Substitutions in a nanobody against a Polynucleobacter DUF2147 protein

The starting design was a 122-residue nanobody (VHH) directed at a DUF2147 domain-containing protein from Polynucleobacter. All structures and outcomes described here were computed, and none was measured in an experiment.

Target sequence: MLKKQFILSACVLGLIAGNAHAQATDPAIGVWKTIDDKTNEPSSLIKIDEVNGKLEGTIIKTFPKPNEKPLVYCTLCKDDRKDKPILGMKIMTDLRRDKPGVWIDGKILDPEEGEIYRVKIATEDGKKMDVRGYIGVPLLGRTQVWYKAEQ

Starting design: QVQLQESGGGLVQAGDSLRLSCTTSGSTFGKLDLGWFRQAPGEEREFGASIEYNGSTDYADSVKGRFTISRDNAKNTVYLQMNSLKAEDTAVYYCAANPASSLRRLNGDLYWGQGTQVTVSS

Predicted starting complex, target first:
Amino acid sequence: MLKKQFILSACVLGLIAGNAHAQATDPAIGVWKTIDDKTNEPSSLIKIDEVNGKLEGTIIKTFPKPNEKPLVYCTLCKDDRKDKPILGMKIMTDLRRDKPGVWIDGKILDPEEGEIYRVKIATEDGKKMDVRGYIGVPLLGRTQVWYKAEQ
Amino acid sequence: QVQLQESGGGLVQAGDSLRLSCTTSGSTFGKLDLGWFRQAPGEEREFGASIEYNGSTDYADSVKGRFTISRDNAKNTVYLQMNSLKAEDTAVYYCAANPASSLRRLNGDLYWGQGTQVTVSS
Repeated sequence: MLKKQFILSACVLGLIAGNAHAQATDPAIGVWKTIDDKTNEPSSLIKIDEVNGKLEGTIIKTFPKPNEKPLVYCTLCKDDRKDKPILGMKIMTDLRRDKPGVWIDGKILDPEEGEIYRVKIATEDGKKMDVRGYIGVPLLGRTQVWYKAEQ
Repeated sequence: QVQLQESGGGLVQAGDSLRLSCTTSGSTFGKLDLGWFRQAPGEEREFGASIEYNGSTDYADSVKGRFTISRDNAKNTVYLQMNSLKAEDTAVYYCAANPASSLRRLNGDLYWGQGTQVTVSS
């Protein structure tokens, strides 16, 4: 009886052997720094989590640009996010796993434009992530590179 | 200012294989996203397959598992290997290119080739 409890405790604490079928953390999960492709400066931090088998992304920090009025609310949004605070907003949803580090068929909101695009993401090393927003098919799209944030 | 030239179309029988090629000029090939569309008579042009500059691929459901897109950056060429061809694959096949640009504008026009005819007889 004690021996079984001790083994269970060691499995949970030591190697996650009992949960090996569930617990390799996908390299896309974590906090990612987005880069403005025109200024090459940080734009935001996005926290990516897996919820019910899909990835979701939430803005947890914004970096204001010099000489621009900060965008605080999604005034151009057309759905239930209209006029809501951008900080804390869930902007990525419905990403389904294709394979480890590769998630497809999602949606992403651009809170500056209020437009929703389809999105797919890919990362091999968990340090750089290709994020492709597109209309219809992925060829009709563009790719940003996001970088894993330092804690 | 990308020029695209398709080749390799023709008449084949159902079940046959065919490989299309598309050679590019006028831009840096390694920065292009490339794809194949097709248009049957009386139909709208439809997506077939694409390959991004980083090698990521996508396929329409109607061709997945039968068609393979690939690229050879040294030859500035994208390929479409078409296996297990069916009569419904009969179409003009167009090569398309999407050059890199700002993510703020996802509605950029594709560059198109003139097309190559593929006819699959039963």

Residues are numbered sequentially along each chain, without an antibody numbering scheme. The nanobody sat against several target strands and a hydrophobic loop running from Ile135 to Leu140. Binder residues Phe37, Ser50 and Leu110 surrounded target Leu139, while binder Phe47 lay against target Val137. Nearby, binder Asp33, Glu52 and Asp58 faced the positive charges of target Lys120 and Arg132, and CDR3 reached toward target Tyr117 and Arg142. Each variant was built on, and compared with, the best design so far, called the parent.

1. N98I replaced a CDR3 asparagine that hydrogen-bonded to the backbone of target Leu139 and Gly141. It was evaluated for its effect on binding, and the prediction was strongly unfavorable. The variant could not be placed reliably on the target. Isoleucine has no polar side-chain atoms, so it probably left those backbone groups without a partner.

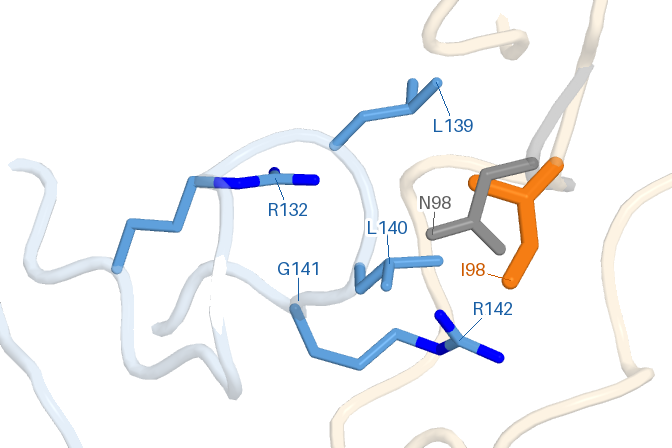
N98I is laid onto the parent's pose near Leu139 and Gly141, with the old side chain gray, the new one orange and target residues blue. These views use one predicted model apiece and draw its polar contacts as dashes; only those that persist from model to model count as bonds in the text.

2. R104F removed a CDR3 arginine that formed salt bridges with target Asp36 and Glu112. Swapping it in was predicted to leave the nanobody a weaker binder. No dependable binding mode emerged, and an aromatic ring was plausibly a poor match for such charged surroundings.

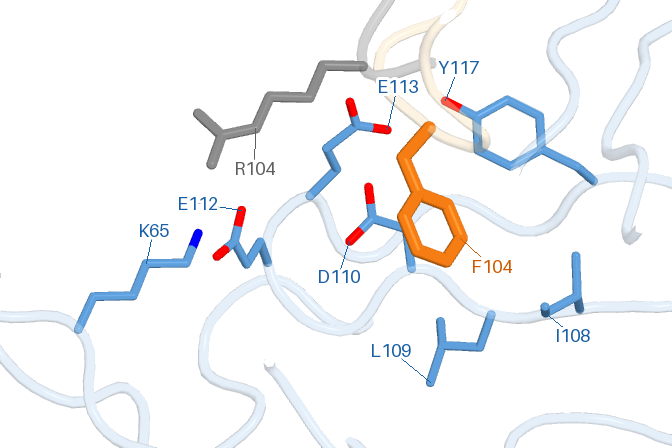
R104F is shown with target residues including Asp110, Glu112, Glu113 and Tyr117.

3. L103N changed a CDR3 leucine that only grazed target Arg142. The substitution improved predicted affinity, and this variant became the parent. Asn103 made equally little contact, and binder Arg104 lost its salt bridge to target Glu112, so the contacts did not explain the gain.

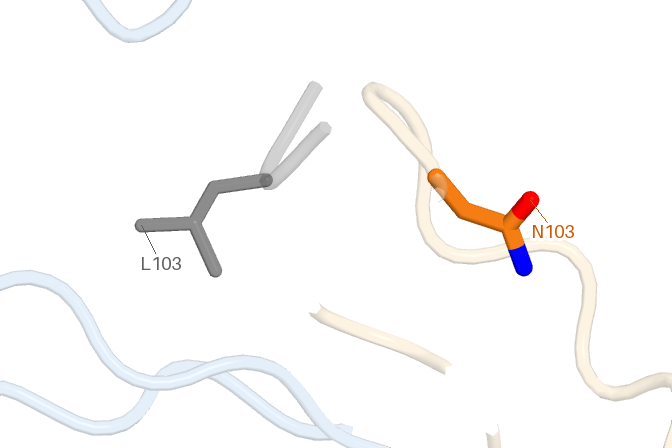
L103N is shown with the earlier binder laid onto the new pose and no target residue close enough to draw.

4. Y53N+N98T altered a CDR2 tyrosine resting on target Thr143 and the asparagine bonded to the target loop's backbone. The modelled complex bound far less tightly than the parent's. Its geometry was uncertain. Threonine is polar but may be too short to replace the amide's hydrogen bonds, although losing the tyrosine could also have contributed.

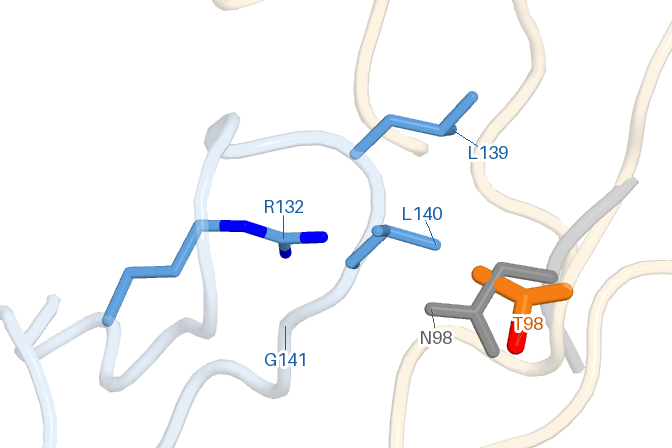
N98T is laid onto the parent's pose beside target Arg132, Leu139, Leu140 and Gly141.

5. N98L exchanged the amide that bonded to target Leu139 and Gly141 for a hydrophobic group of similar shape. The computed call on binding was unfavorable. No trustworthy pose was found, but the result suggested that shape alone could not stand in for hydrogen bonding.

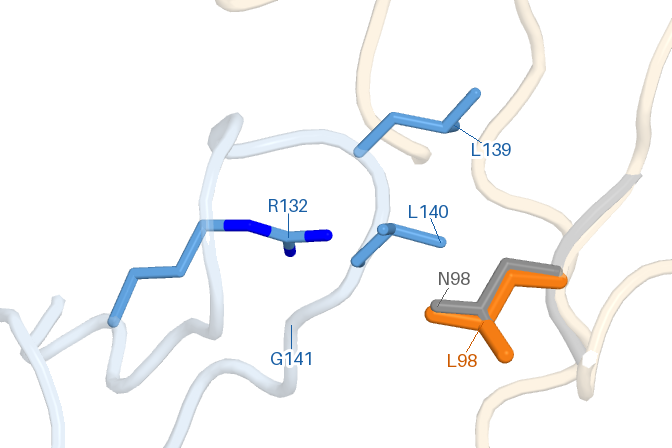
N98L is superimposed on the parent's pose near target Leu139, Leu140 and Gly141.

6. N98D+G108D put acids in place of the same backbone-binding asparagine and a CDR3 glycine with no steady target contact. The pair was expected to leave a much weaker binder. The variant found no clear placement. Aspartate resembles asparagine, but its charged side chain cannot donate a hydrogen bond, which may have mattered here. Replacing glycine could also have strained CDR3.

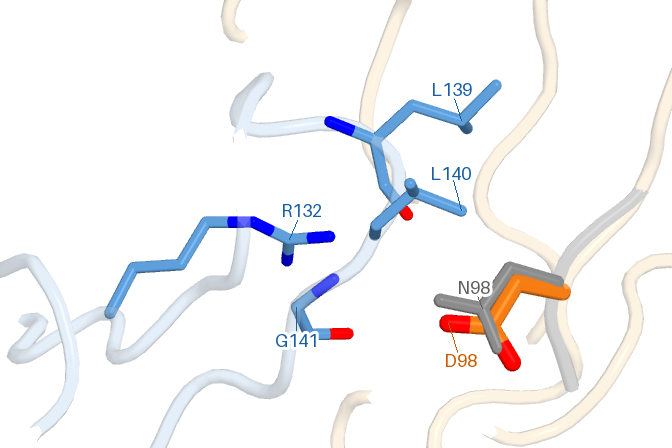
N98D is laid onto the parent's pose near target Arg132, Leu139 and Gly141.

7. L34I+N98E changed a CDR1 leucine that brushed target Leu139, along with the asparagine bonded to that residue's backbone. Predicted affinity fell sharply. New contacts could not be assigned. Glutamate is longer than asparagine and likewise lacks the amide's donor, a possible cause, though the two substitutions were not tested apart.

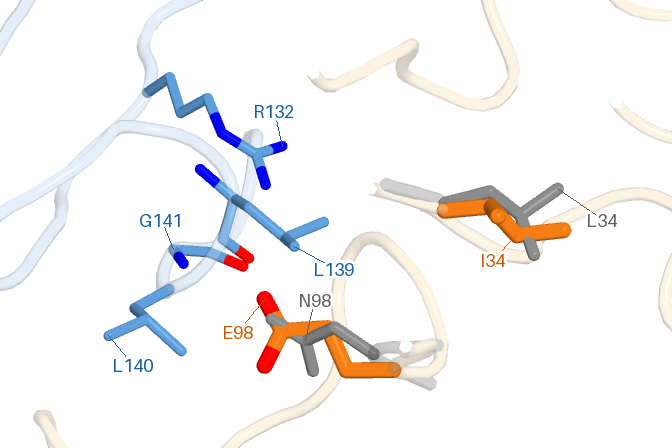
L34I+N98E is overlaid on the parent's pose with target Arg132, Leu139, Leu140 and Gly141.

8. N54S+D58N altered two CDR2 residues. Asn54 hydrogen-bonded to target Asp130, while Asp58 paired with target Lys120 and touched Pro138. The complex was predicted to bind far less tightly than the parent's. Its arrangement was unresolved, but shortening one polar side chain and neutralizing the other may have loosened CDR2 from the target's strands.

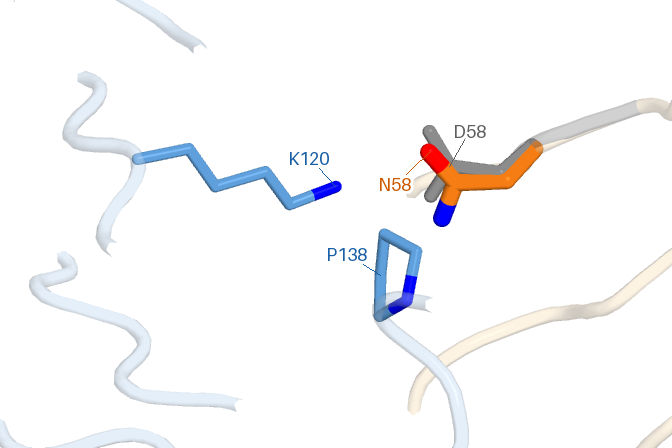
D58N is laid onto the parent's pose beside target Lys120 and Pro138.

9. L106P replaced a CDR3 leucine nestled against target Tyr117, Ile135, Gly141 and Arg142. The predicted effect on binding was about neutral, and the parent was kept. Proline still touched Ile135 and Gly141 but no longer reached Tyr117 or Arg142. Its rigidity may have offset the lost packing.

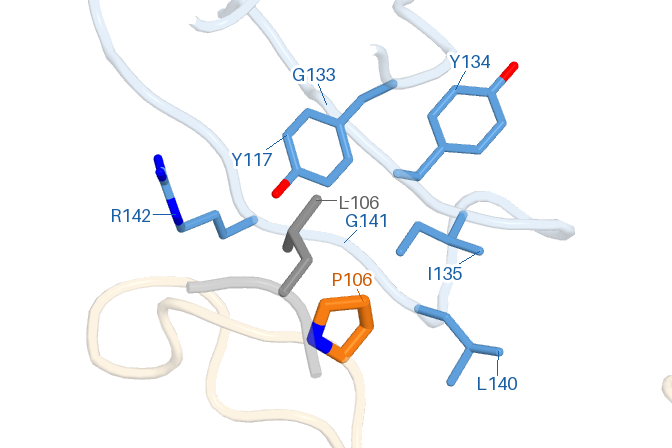
L106P is shown among target residues including Tyr117, Ile135, Gly141 and Arg142.

10. R105H changed a CDR3 arginine that had no lasting contact with the target. Swapping it in was predicted to leave a roughly equal binder, so it was not carried forward. Histidine also stayed clear of the target, consistent with a side chain outside the main interface.

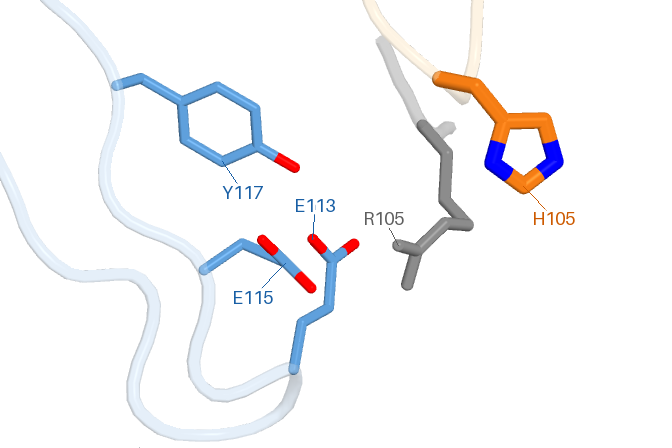
R105H is shown with target Glu113, Glu115 and Tyr117.

11. R104E+L106Q altered two CDR3 residues. In this parent, Arg104 lay against the like-charged target Lys38 and bonded through its backbone to target Arg142, while Leu106 sat by target Tyr117 and Ile135. The pair greatly weakened predicted affinity. No reliable complex emerged. Although glutamate might seem suited to Lys38, nearby target acids could have repelled it, and glutamine may have been too polar for the leucine's site.

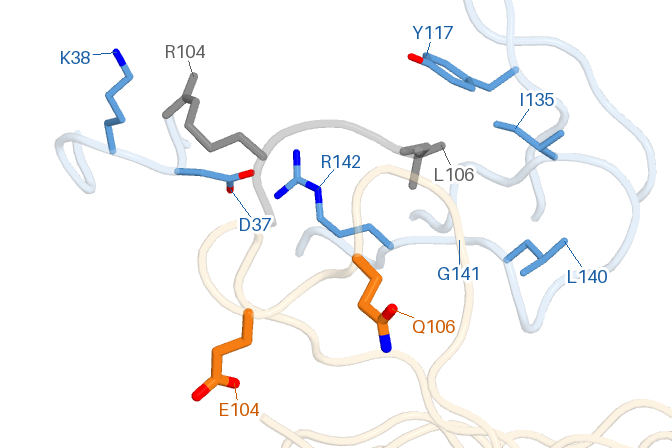
R104E+L106Q is laid onto the parent's pose near target Asp37, Lys38, Tyr117, Ile135 and Arg142.

12. L34F+L106F enlarged the leucine skimming target Leu139 and the leucine lying against target Tyr117 and Ile135. The modelled complex bound less tightly than the parent's. Its pose was doubtful. Crowding was a plausible cause, either within the nanobody at position 34 or against the target at position 106.

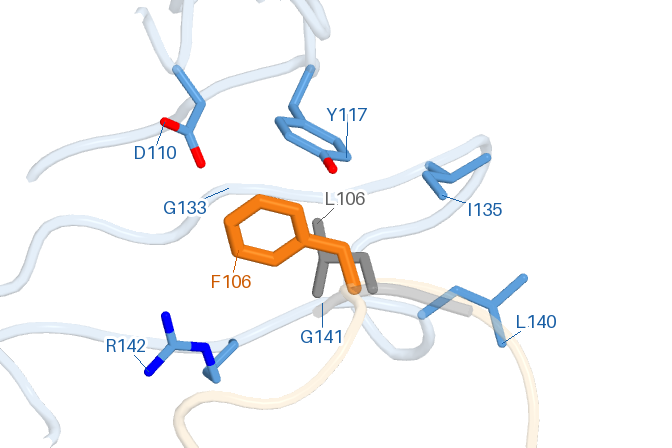
L106F is overlaid on the parent's pose near target Tyr117, Gly133, Ile135 and Arg142.

13. S50A removed the hydroxyl from a CDR2 serine in contact with target Leu139. When it was evaluated for binding, the computed call was strongly unfavorable. The variant had no convincing placement, and the serine's packing contact did not explain so large an effect. Its hydroxyl may have helped organize neighboring binder residues.

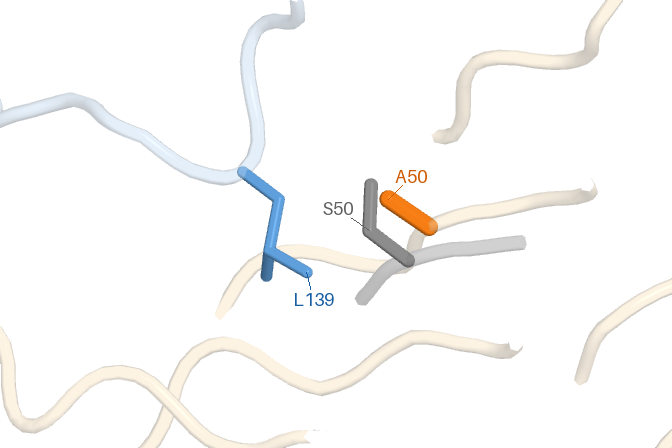
S50A is shown beside target Leu139.

14. L106I moved the branch point of the side chain touching target Tyr117, Ile135, Gly141 and Arg142. The swap was predicted to make a stronger binder, and it joined L103N in the parent. Isoleucine kept those contacts and also reached target Gly133 and Tyr134. Its shape apparently fitted this surface more closely, with no added bulk or polarity.

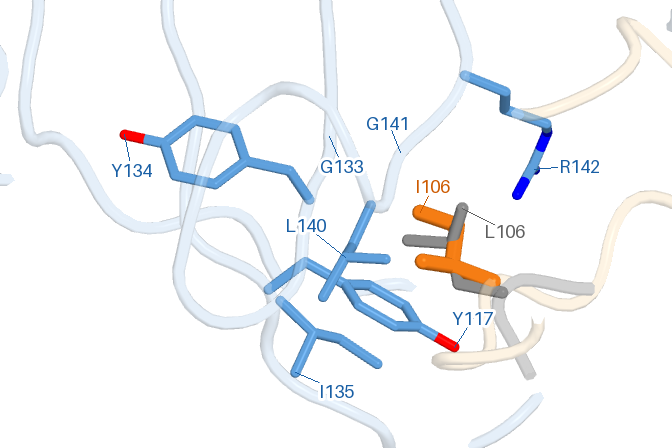
L106I is shown with target residues including Tyr117, Gly133, Tyr134 and Ile135.

15. G35E+N54D changed a CDR1 glycine at the edge of target Leu139 and the asparagine bonded to target Asp130. Together they weakened predicted affinity by a wide margin. The binding mode could not be established. Glutamate may have crowded the space for Leu139, and Asp54 may have been repelled by target Asp130.

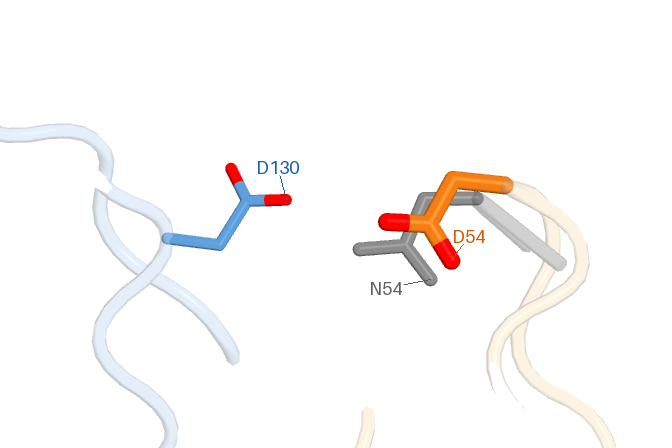
N54D is laid onto the parent's pose next to target Asp130.

16. D58S+I106L replaced the aspartate that met target Lys120 and Pro138, and reverted the isoleucine whose contacts included target Gly133 and Tyr134. The complex was computed to bind far less tightly than the parent's. Ser58 still touched Pro138 but offered Lys120 a hydrogen bond in place of a salt bridge, and Leu106 lost contact with Gly133. Binder Arg104 also lost its backbone bond to target Arg142, although binder Asn98 gained packing against target Leu139. Undoing L106I probably explained part of the decline, and the missing charge may have added to it.

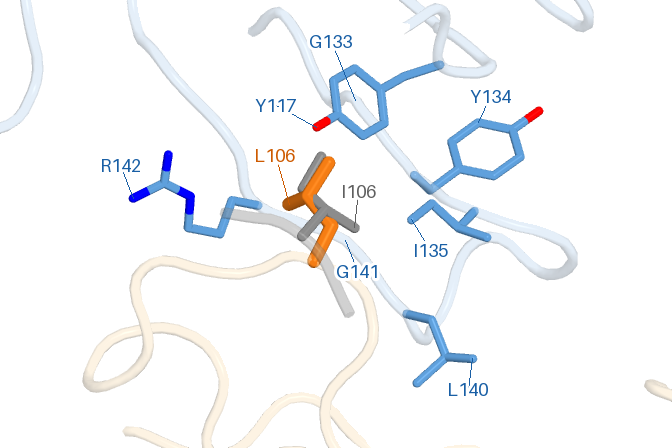
I106L is shown with target residues including Tyr117, Gly133, Tyr134 and Arg142.

17. R105P+N107G changed two lightly engaged CDR3 residues. Arg105 now grazed target Glu113, Glu115 and Arg142, and Asn107 brushed target Ile135 and Leu140. The predicted effect on binding was favorable, and both substitutions entered the parent. Pro105 made only faint contact with Arg142, while Gly107 formed a backbone-to-backbone hydrogen bond with Leu140. Glycine may have allowed a closer approach while proline steadied the loop, but neither was tested alone.

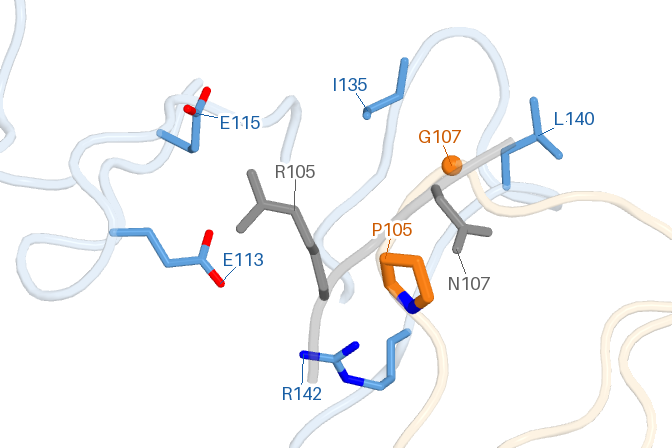
R105P+N107G is shown with target Glu113, Glu115, Ile135, Leu140 and Arg142.

18. E52I+Y53Q replaced a CDR2 glutamate salt-bridged to target Lys120 and Arg132, and a tyrosine now just reaching target Thr143. Swapping in the pair was predicted to leave a weaker binder, and the parent was kept. Ile52 still lay against Arg132 but formed neither salt bridge, and Gln53 had no steady contact. Lost charge pairing was the likeliest cause, though it was not isolated.

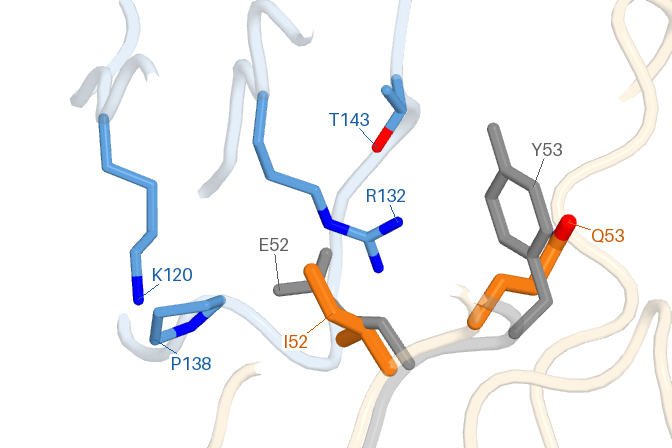
E52I+Y53Q is shown with target Lys120, Arg132, Pro138 and Thr143.

The best design overall carried L103N+R105P+L106I+N107G, all in CDR3. It was predicted to bind far better than the starting design, and its interface was modelled with moderate confidence.

Final design: QVQLQESGGGLVQAGDSLRLSCTTSGSTFGKLDLGWFRQAPGEEREFGASIEYNGSTDYADSVKGRFTISRDNAKNTVYLQMNSLKAEDTAVYYCAANPASSNRPIGGDLYWGQGTQVTVSS

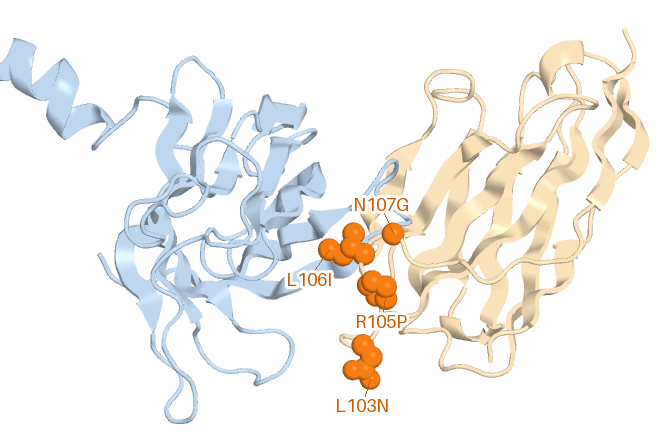
The whole final complex is shown with the target pale blue, the binder pale orange and the side chains that differ from the start as orange spheres.

Against this target, the predictions favored a binder that engaged both the side chains and the backbone of the hydrophobic loop. Binder Phe37, Phe47, Ser50 and Leu110 covered target Val137, Leu139 and Leu140, and even alanine was a poor replacement for the serine. Binder Asn98 and Gly107 supplied hydrogen bonds to the loop's backbone, and every variant lacking Asn98 fared worse. Position 106 favored a medium-sized aliphatic side chain, with isoleucine the best of those tried. Asparagine was preferred to leucine at 103, and proline at 105 was favored together with glycine at 107.

Beside the loop, the predictions favored keeping binder Asp33 and Glu52 opposite target Arg132, Glu52 and Ser56 by target Lys120, and a neutral Asn54 by target Asp130. Binder Asp58 also appeared worth keeping, although in the final model it retained only its contact with target Pro138. The support here was less direct, since these residues were changed only in pairs or not at all. The predictions argued against replacing binder Asn98, Ser50 or Arg104 and, more tentatively, against removing the CDR2 acids, crowding target Leu139, or putting an aromatic or polar side chain at binder position 106.